Interviewer: The target is a HigA family addiction module antidote protein from Gammaproteobacteria.

Target sequence: MASFKRTRQPVHPGRIFRDDVLDELKISITRAASMLGISRKHLSKFVNEDTDCSPEMAHRLAKATNTSVASWMNMQNSLNIWREENNANNFEEIEPFDFALTV

Starting binder: MSEKQLKIRLAIAKAGVAHYPKEGKRKIAKELSKALGLNEEDVFKYLIDPKLTADEFIKLITN

The two are predicted to dock like this:
Amino acid sequence: MASFKRTRQPVHPGRIFRDDVLDELKISITRAASMLGISRKHLSKFVNEDTDCSPEMAHRLAKATNTSVASWMNMQNSLNIWREENNANNFEEIEPFDFALTV
Amino acid sequence: MSEKQLKIRLAIAKAGVAHYPKEGKRKIAKELSKALGLNEEDVFKYLIDPKLTADEFIKLITN
């Protein structure tokens, strides 16, 4: 039985964008934000992993990189699942519904 | 398509399927190889190898 502490945190899509797109193309955050049609502040937060990849952001990124929306949304979803599975609040007060109905 | 564009598209696609089981990665490899004009089995091996970078993969398939 593996604990969640042994599972690596999935990469944030903002890190992928910075490391595999911006750094590769030598595009500044300021220029990239302009090309994406968003504020520099919003893009800065995104690449610093301070904000999540929304569906609209995923669409803008997919368009700009000629990739799929699904790729960007999948990265975010994997991260969301990991965060929740490693959440200290385990909702121990919630009991499973009784799915076993007597005949 | 430039080598830089190819590298970027491969890296993003691999990141996007990192959580998929092998069967899912094979389905994506089929779609991705068609889109990029690459060999399906090569792309599949790229997607399933956690340590193979897009740059290394491109070098392997271009001799």

All structures and outcomes here come from computation, with nothing measured by experiment.

What happens to the binder with Q5E and A13G?

Designer: Computed binding goes up, and this mutant becomes the parent, the design on which further substitutions are made. Both sites lie in helix 1. Before and after, position 5 only grazes target N66 and position 13 grazes target S71, so the contacts don't explain the gain.

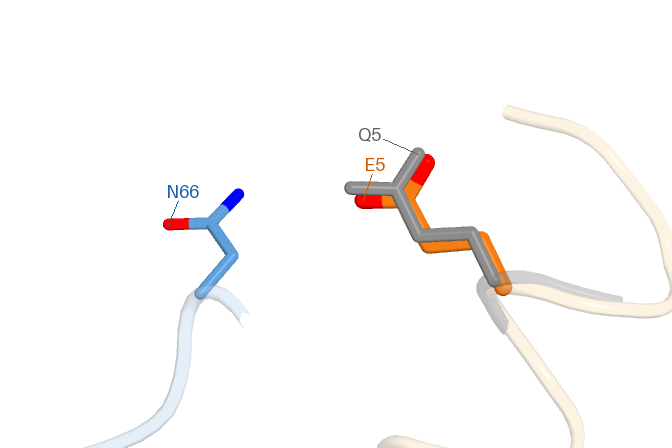
Binder Q5E beside target N66, with the old side chain gray, the new one orange and the target blue. In every panel, a dashed line is a polar contact in that particular model; the discussion ignores those that don't recur across predictions.

Interviewer: What about K4E, Y20F, K51D and N63Q?

Designer: They send computed binding far down, leaving no reliable model of the complex. In the parent, K4 in helix 1 rests against target E24 and loop residue Y20 hydrogen-bonds to target N74, while K51 and N63 make no lasting contact. A glutamate beside E24 may be repelled, though its effect isn't isolated.

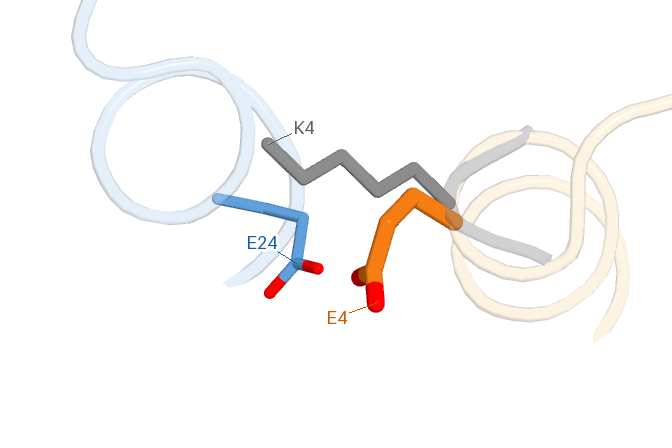
Binder K4E near target E24, overlaid on the parent's pose.

Interviewer: And G13Q with H19T?

Designer: Computed binding drops sharply, and the binder's placement becomes uncertain. The parent's loop residue H19 lies against target P10 and S78, which a shorter threonine might not span. Glutamine also adds bulk near target S71, so either substitution could be responsible.

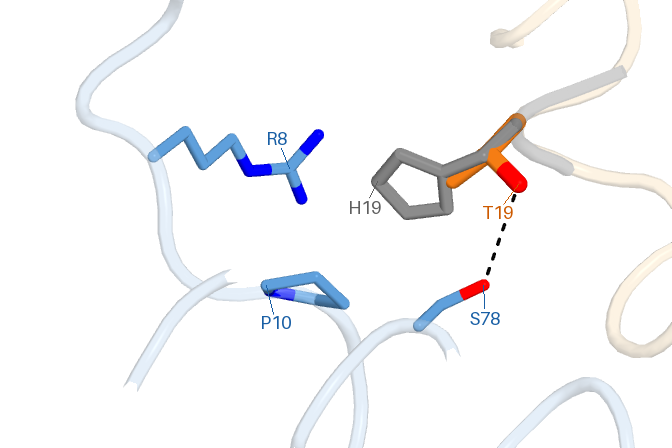
Binder H19T with target R8, P10 and S78.

Interviewer: How do K4H, A11E, I12V and A15L fare, all in helix 1?

Designer: The mutant falls far below the parent in computed binding and has no dependable pose. The parent's A11 touches target D20, I12 sits against target T65, T67 and W72, and A15 meets target I16 and M75. Glutamate could repel D20, and leucine could crowd a space suited to alanine.

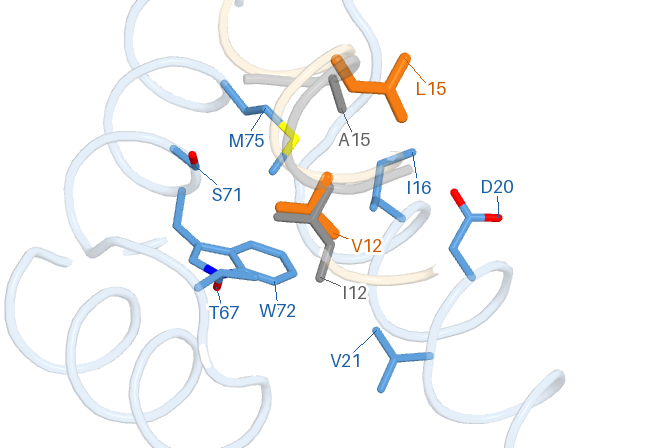
Binder I12V and A15L among target I16, T67, W72 and M75.

Interviewer: Suppose A11E comes with E5W, I12F and Y20M.

Designer: Computed binding goes down steeply, with no convincing arrangement of the chains. An acid again faces target D20, phenylalanine may be too bulky beside target W72, and methionine lacks tyrosine's hydroxyl for bonding to target N74. Their effects can't be separated from that of the large tryptophan near target N66.

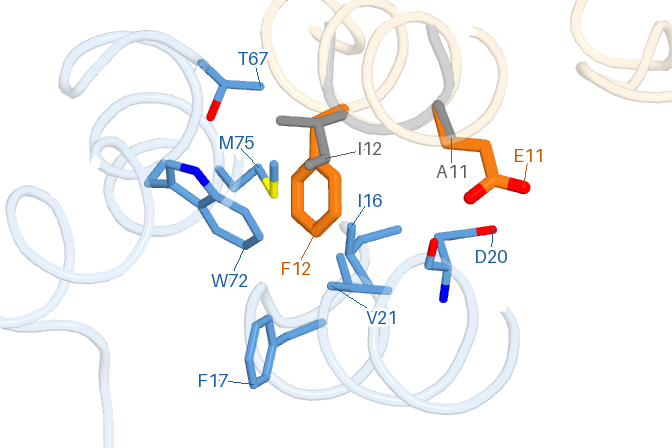
Binder I12F and A11E overlaid on the parent's pose, near target D20, T67 and W72.

Interviewer: What do E5N, I12M and G16H do?

Designer: They bring a large fall in computed binding, and no trustworthy pose emerges. The parent's G16, in helix 1, comes close enough to hydrogen-bond to target N74 through its backbone. A histidine ring might prevent that approach, while flexible methionine may fit less neatly than isoleucine.

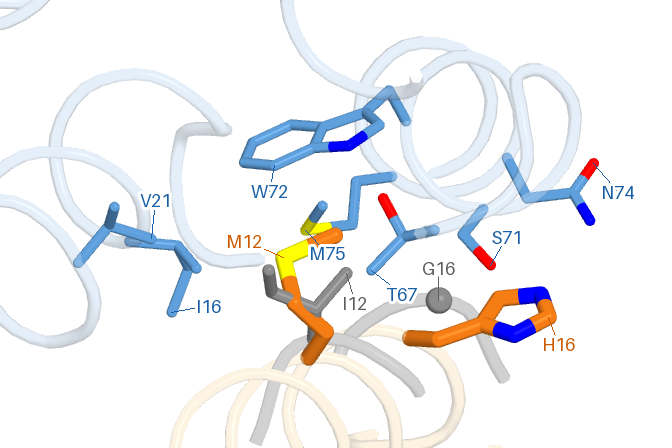
Binder I12M and G16H with target T67, S71, W72 and N74.

Interviewer: How about K7A, A15G, H19L and Y20D?

Designer: Computed binding is much lower, and where the binder sits is unclear. Alanine cannot keep the salt bridge from K7, in helix 1, to target E24, and glycine removes the methyl group touching target I16 and M75. The loop also gives up the rings that meet target P10, S78 and N74. These losses may add up.

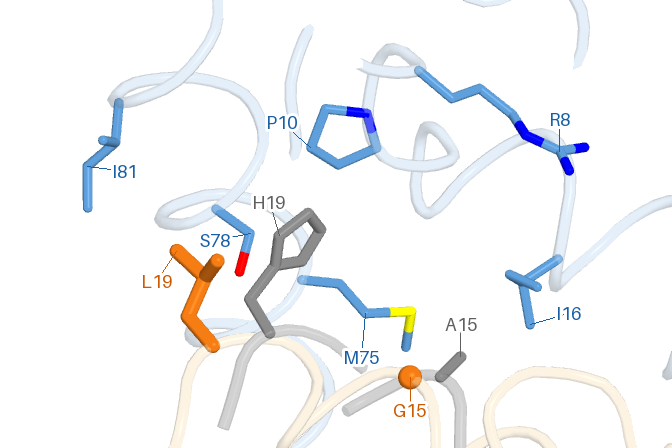
Binder H19L and A15G with target P10, I16, M75 and S78.

Interviewer: And K4H, I12R, A15I and Y20R together?

Designer: Down goes computed binding, by a wide margin and without a credible pose. Arginine at 12 would put a charge where isoleucine lies against target W72, and burying charge is usually costly. Isoleucine at 15 might also crowd target I16 and M75.

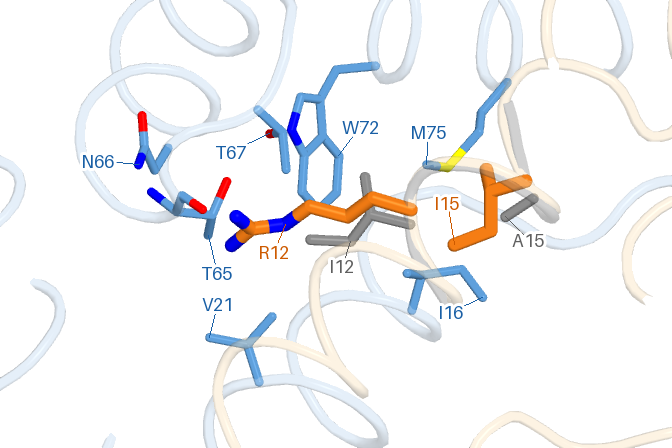
Binder I12R and A15I overlaid on the parent's pose, near target I16, T67, W72 and M75.

Interviewer: What does Y20F do alone?

Designer: It raises computed binding, and this mutant is the new parent. The loop's tyrosine hydrogen-bonds to target N74, whereas phenylalanine rests against it. The backbone bond from binder G16 to N74 disappears too, which suggests that ring packing can outweigh hydrogen bonding here. It also points to the other substitutions in the earlier mutant containing K4E and Y20F as the source of that loss.

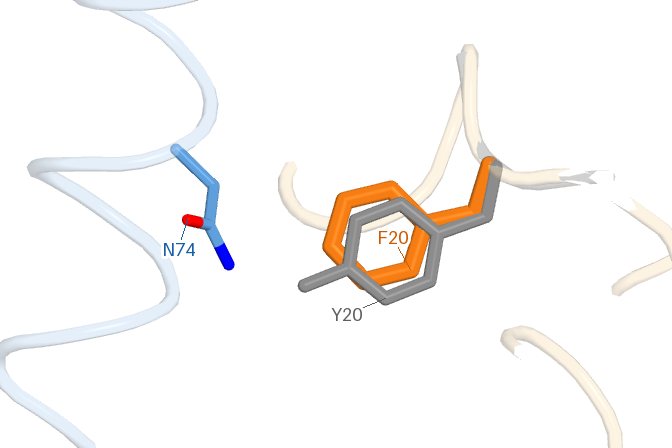
Binder Y20F beside target N74.

Interviewer: What follows from K7H and G16N?

Designer: A steep drop in computed binding, despite new hydrogen bonds. H7 trades the salt bridge with target E24 for a bond to target D20, and N16 bonds to target N74 and the backbone of S71. Binder K4 gains contact with target L25, but R9 loses its packing against target N66 and T67, F20 leaves N74, and binder D55 nears the like-charged E24. The added side chain at 16 may shift the whole binder.

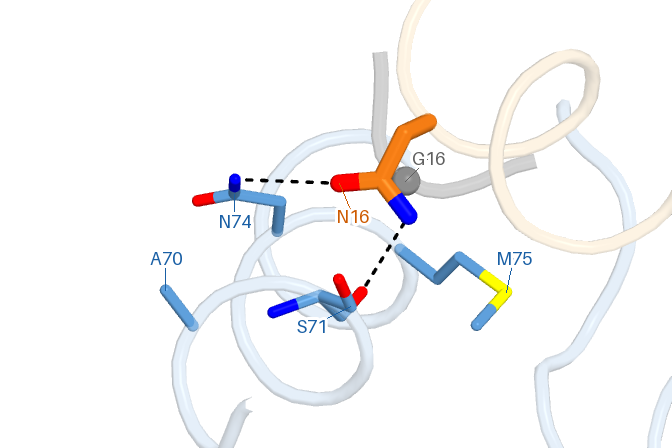
Binder G16N with target A70, S71, N74 and M75.

Interviewer: Take G16S with P21S, I28A and T62S.

Designer: Computed binding goes far down, and the complex has no well-defined arrangement. Binder P21 in the loop, I28 in helix 2 and T62 in helix 4 have no persistent target contact, though they could affect the fold. G16 skims target S71, N74 and M75, where even serine may be too large.

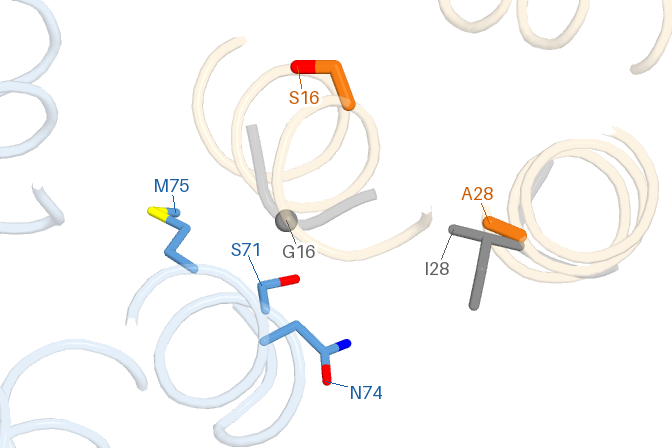
Binder G16S and I28A overlaid on the parent's pose, with target S71, N74 and M75.

Interviewer: And K4R with G16T?

Designer: This pair also cuts computed binding heavily, leaving the pose unresolved. Arginine preserves the positive charge near target E24 and L25, so the likelier cause is branched threonine in place of glycine.

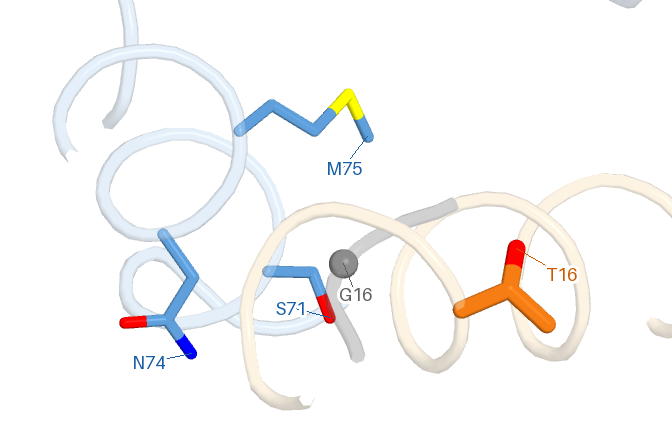
Binder G16T overlaid on the parent's pose, beside target S71, N74 and M75.

Interviewer: How does the mutant with K4Y and I8K compare?

Designer: Its computed binding is far lower, with no reliable placement. The parent's I8, in helix 1, nestles against target V21, E24 and L25. Lysine would bring a charge to that largely greasy patch, although the bulky tyrosine at 4 may contribute.

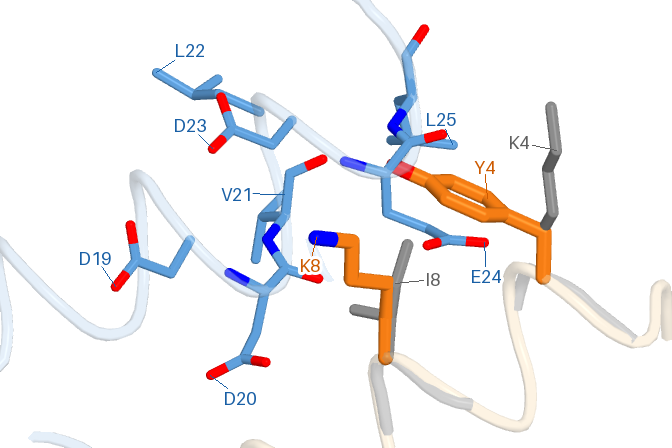
Binder I8K and K4Y overlaid on the parent's pose, near target V21, E24 and L25.

Interviewer: What about K4Q, H19N and K45R?

Designer: Computed binding holds about level, so the parent stays. Q4 hydrogen-bonds to the backbone of target E24 and packs against E24 and L25, which lysine only brushes. N19 loses target P10 but gains a bond to target S78, while position 45, in helix 3, still has no stable contact. Gains and losses may cancel.

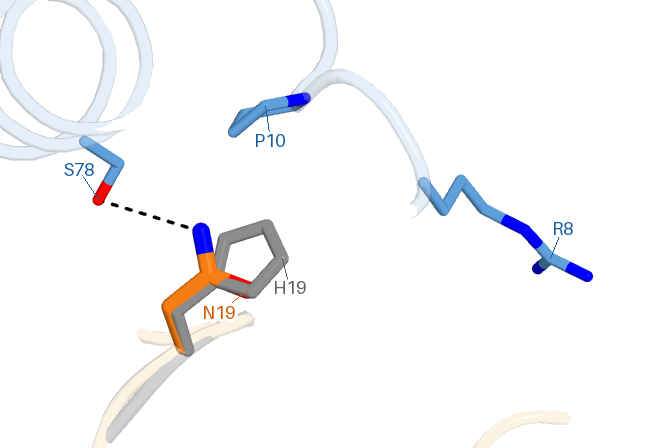
Binder H19N with target R8, P10 and S78.

Interviewer: And A11R, I12V and G16L?

Designer: Computed binding plunges, and the model offers no dependable pose. Arginine could in principle pair with target D20, but it is much larger than the alanine there. Leucine at 16 fits the pattern in which every mutant replacing that glycine fares badly, though none changes it alone.

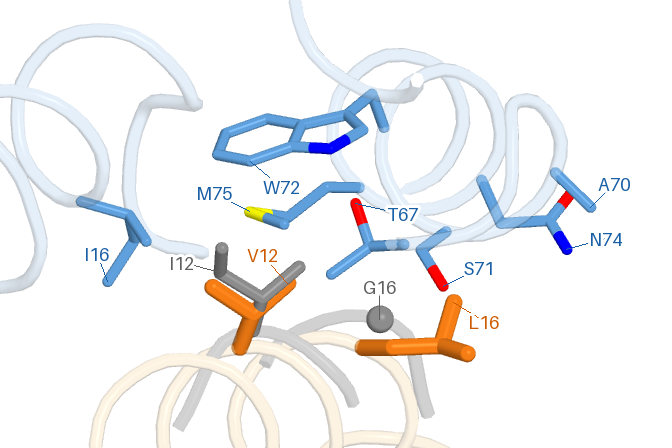
Binder I12V and G16L with target T67, S71, W72 and N74.

Interviewer: What comes of K4H, K7Y and I12V?

Designer: Computed binding rises, and all three pass into the parent. H4 hydrogen-bonds to target E24 and lies against E24 and L25. Y7 gives up the salt bridge but bonds to target D20 and packs along D20 and E24. V12 keeps target T67 and W72 while losing T65. The new contacts may offset the smaller valine, and K4H and I12V are evidently tolerable in this combination.

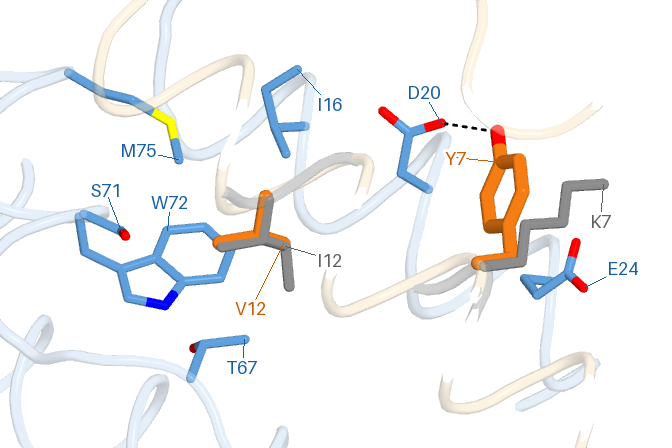
Binder I12V and K7Y with target D20, E24, T67 and W72.

Interviewer: How does A15F do by itself?

Designer: It lowers computed binding, so alanine stays. Phenylalanine retains target I16 and M75 and reaches target V11, and binder G16 regains its backbone bond to target N74. Those added contacts don't account for the decline, though the ring may strain a tight fit.

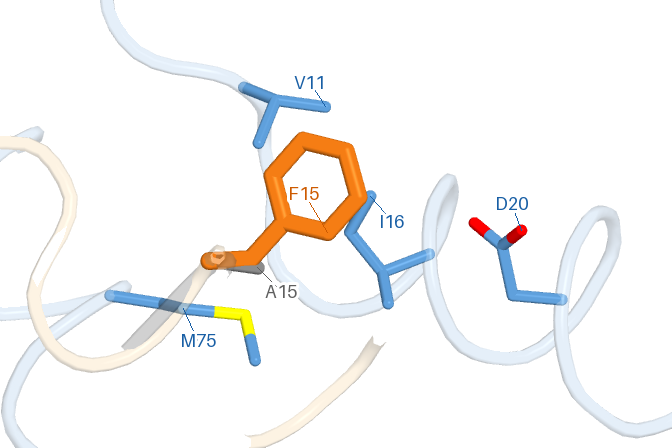
Binder A15F with target V11, I16, D20 and M75.

Interviewer: And H4S, Y7K, V12I and I28G?

Designer: Computed binding goes up, making this mutant the parent. S4 keeps a hydrogen bond and packing with target E24 but lets go of L25. K7 exchanges tyrosine's contacts for the E24 salt bridge, I12 recovers target T65, and G16 again bonds to target N74. Position 28 remains without a regular contact. No single substitution can take the credit.

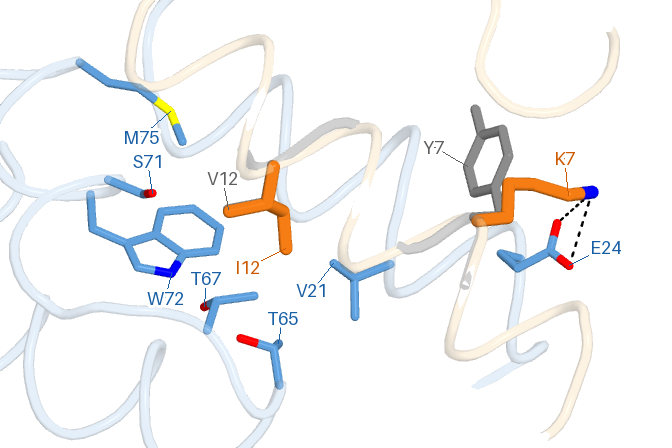
Binder V12I and Y7K with target E24, T65, T67 and W72.

Interviewer: Which design is best overall?

Designer: That one, with a confidently modelled interface and computed binding far above the start. It carries K4S, Q5E, A13G, Y20F and I28G, and its E5 hydrogen-bonds to target N66.

Final sequence: MSESELKIRLAIGKAGVAHFPKEGKRKGAKELSKALGLNEEDVFKYLIDPKLTADEFIKLITN

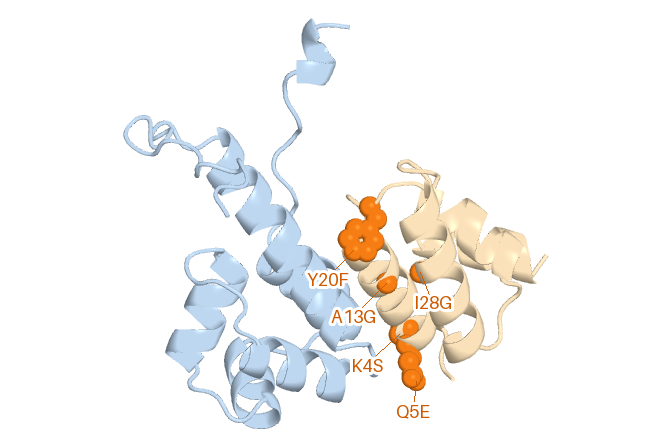
The final complex, with the target pale blue, the binder pale orange and side chains that differ from the start as orange spheres.

Interviewer: What does this target want from a binder?

Designer: The predictions favor a helix with a closely fitted nonpolar face. I8 covers target V21 and L25, and isoleucine at 12 covers target T65, T67 and W72, with valine tolerated in at least one setting. Small residues complete that face: A11 against target D20, A15 against target I16 and M75, and G16 beside target N74.

Around it, they favor a hydrogen-bonding residue at 4 and lysine or tyrosine at 7 near target E24, with R9 retained against target N66 and T67. In the loop, phenylalanine is preferred to tyrosine at 20, and histidine or perhaps asparagine at 19 meets target S78.

They argue against a bulky ring at 15. Less certainly, since the substitutions come in groups, they disfavor any side chain at 16, charges at 8 or 12, and acids at 4 or 11, which face the target's own acidic residues.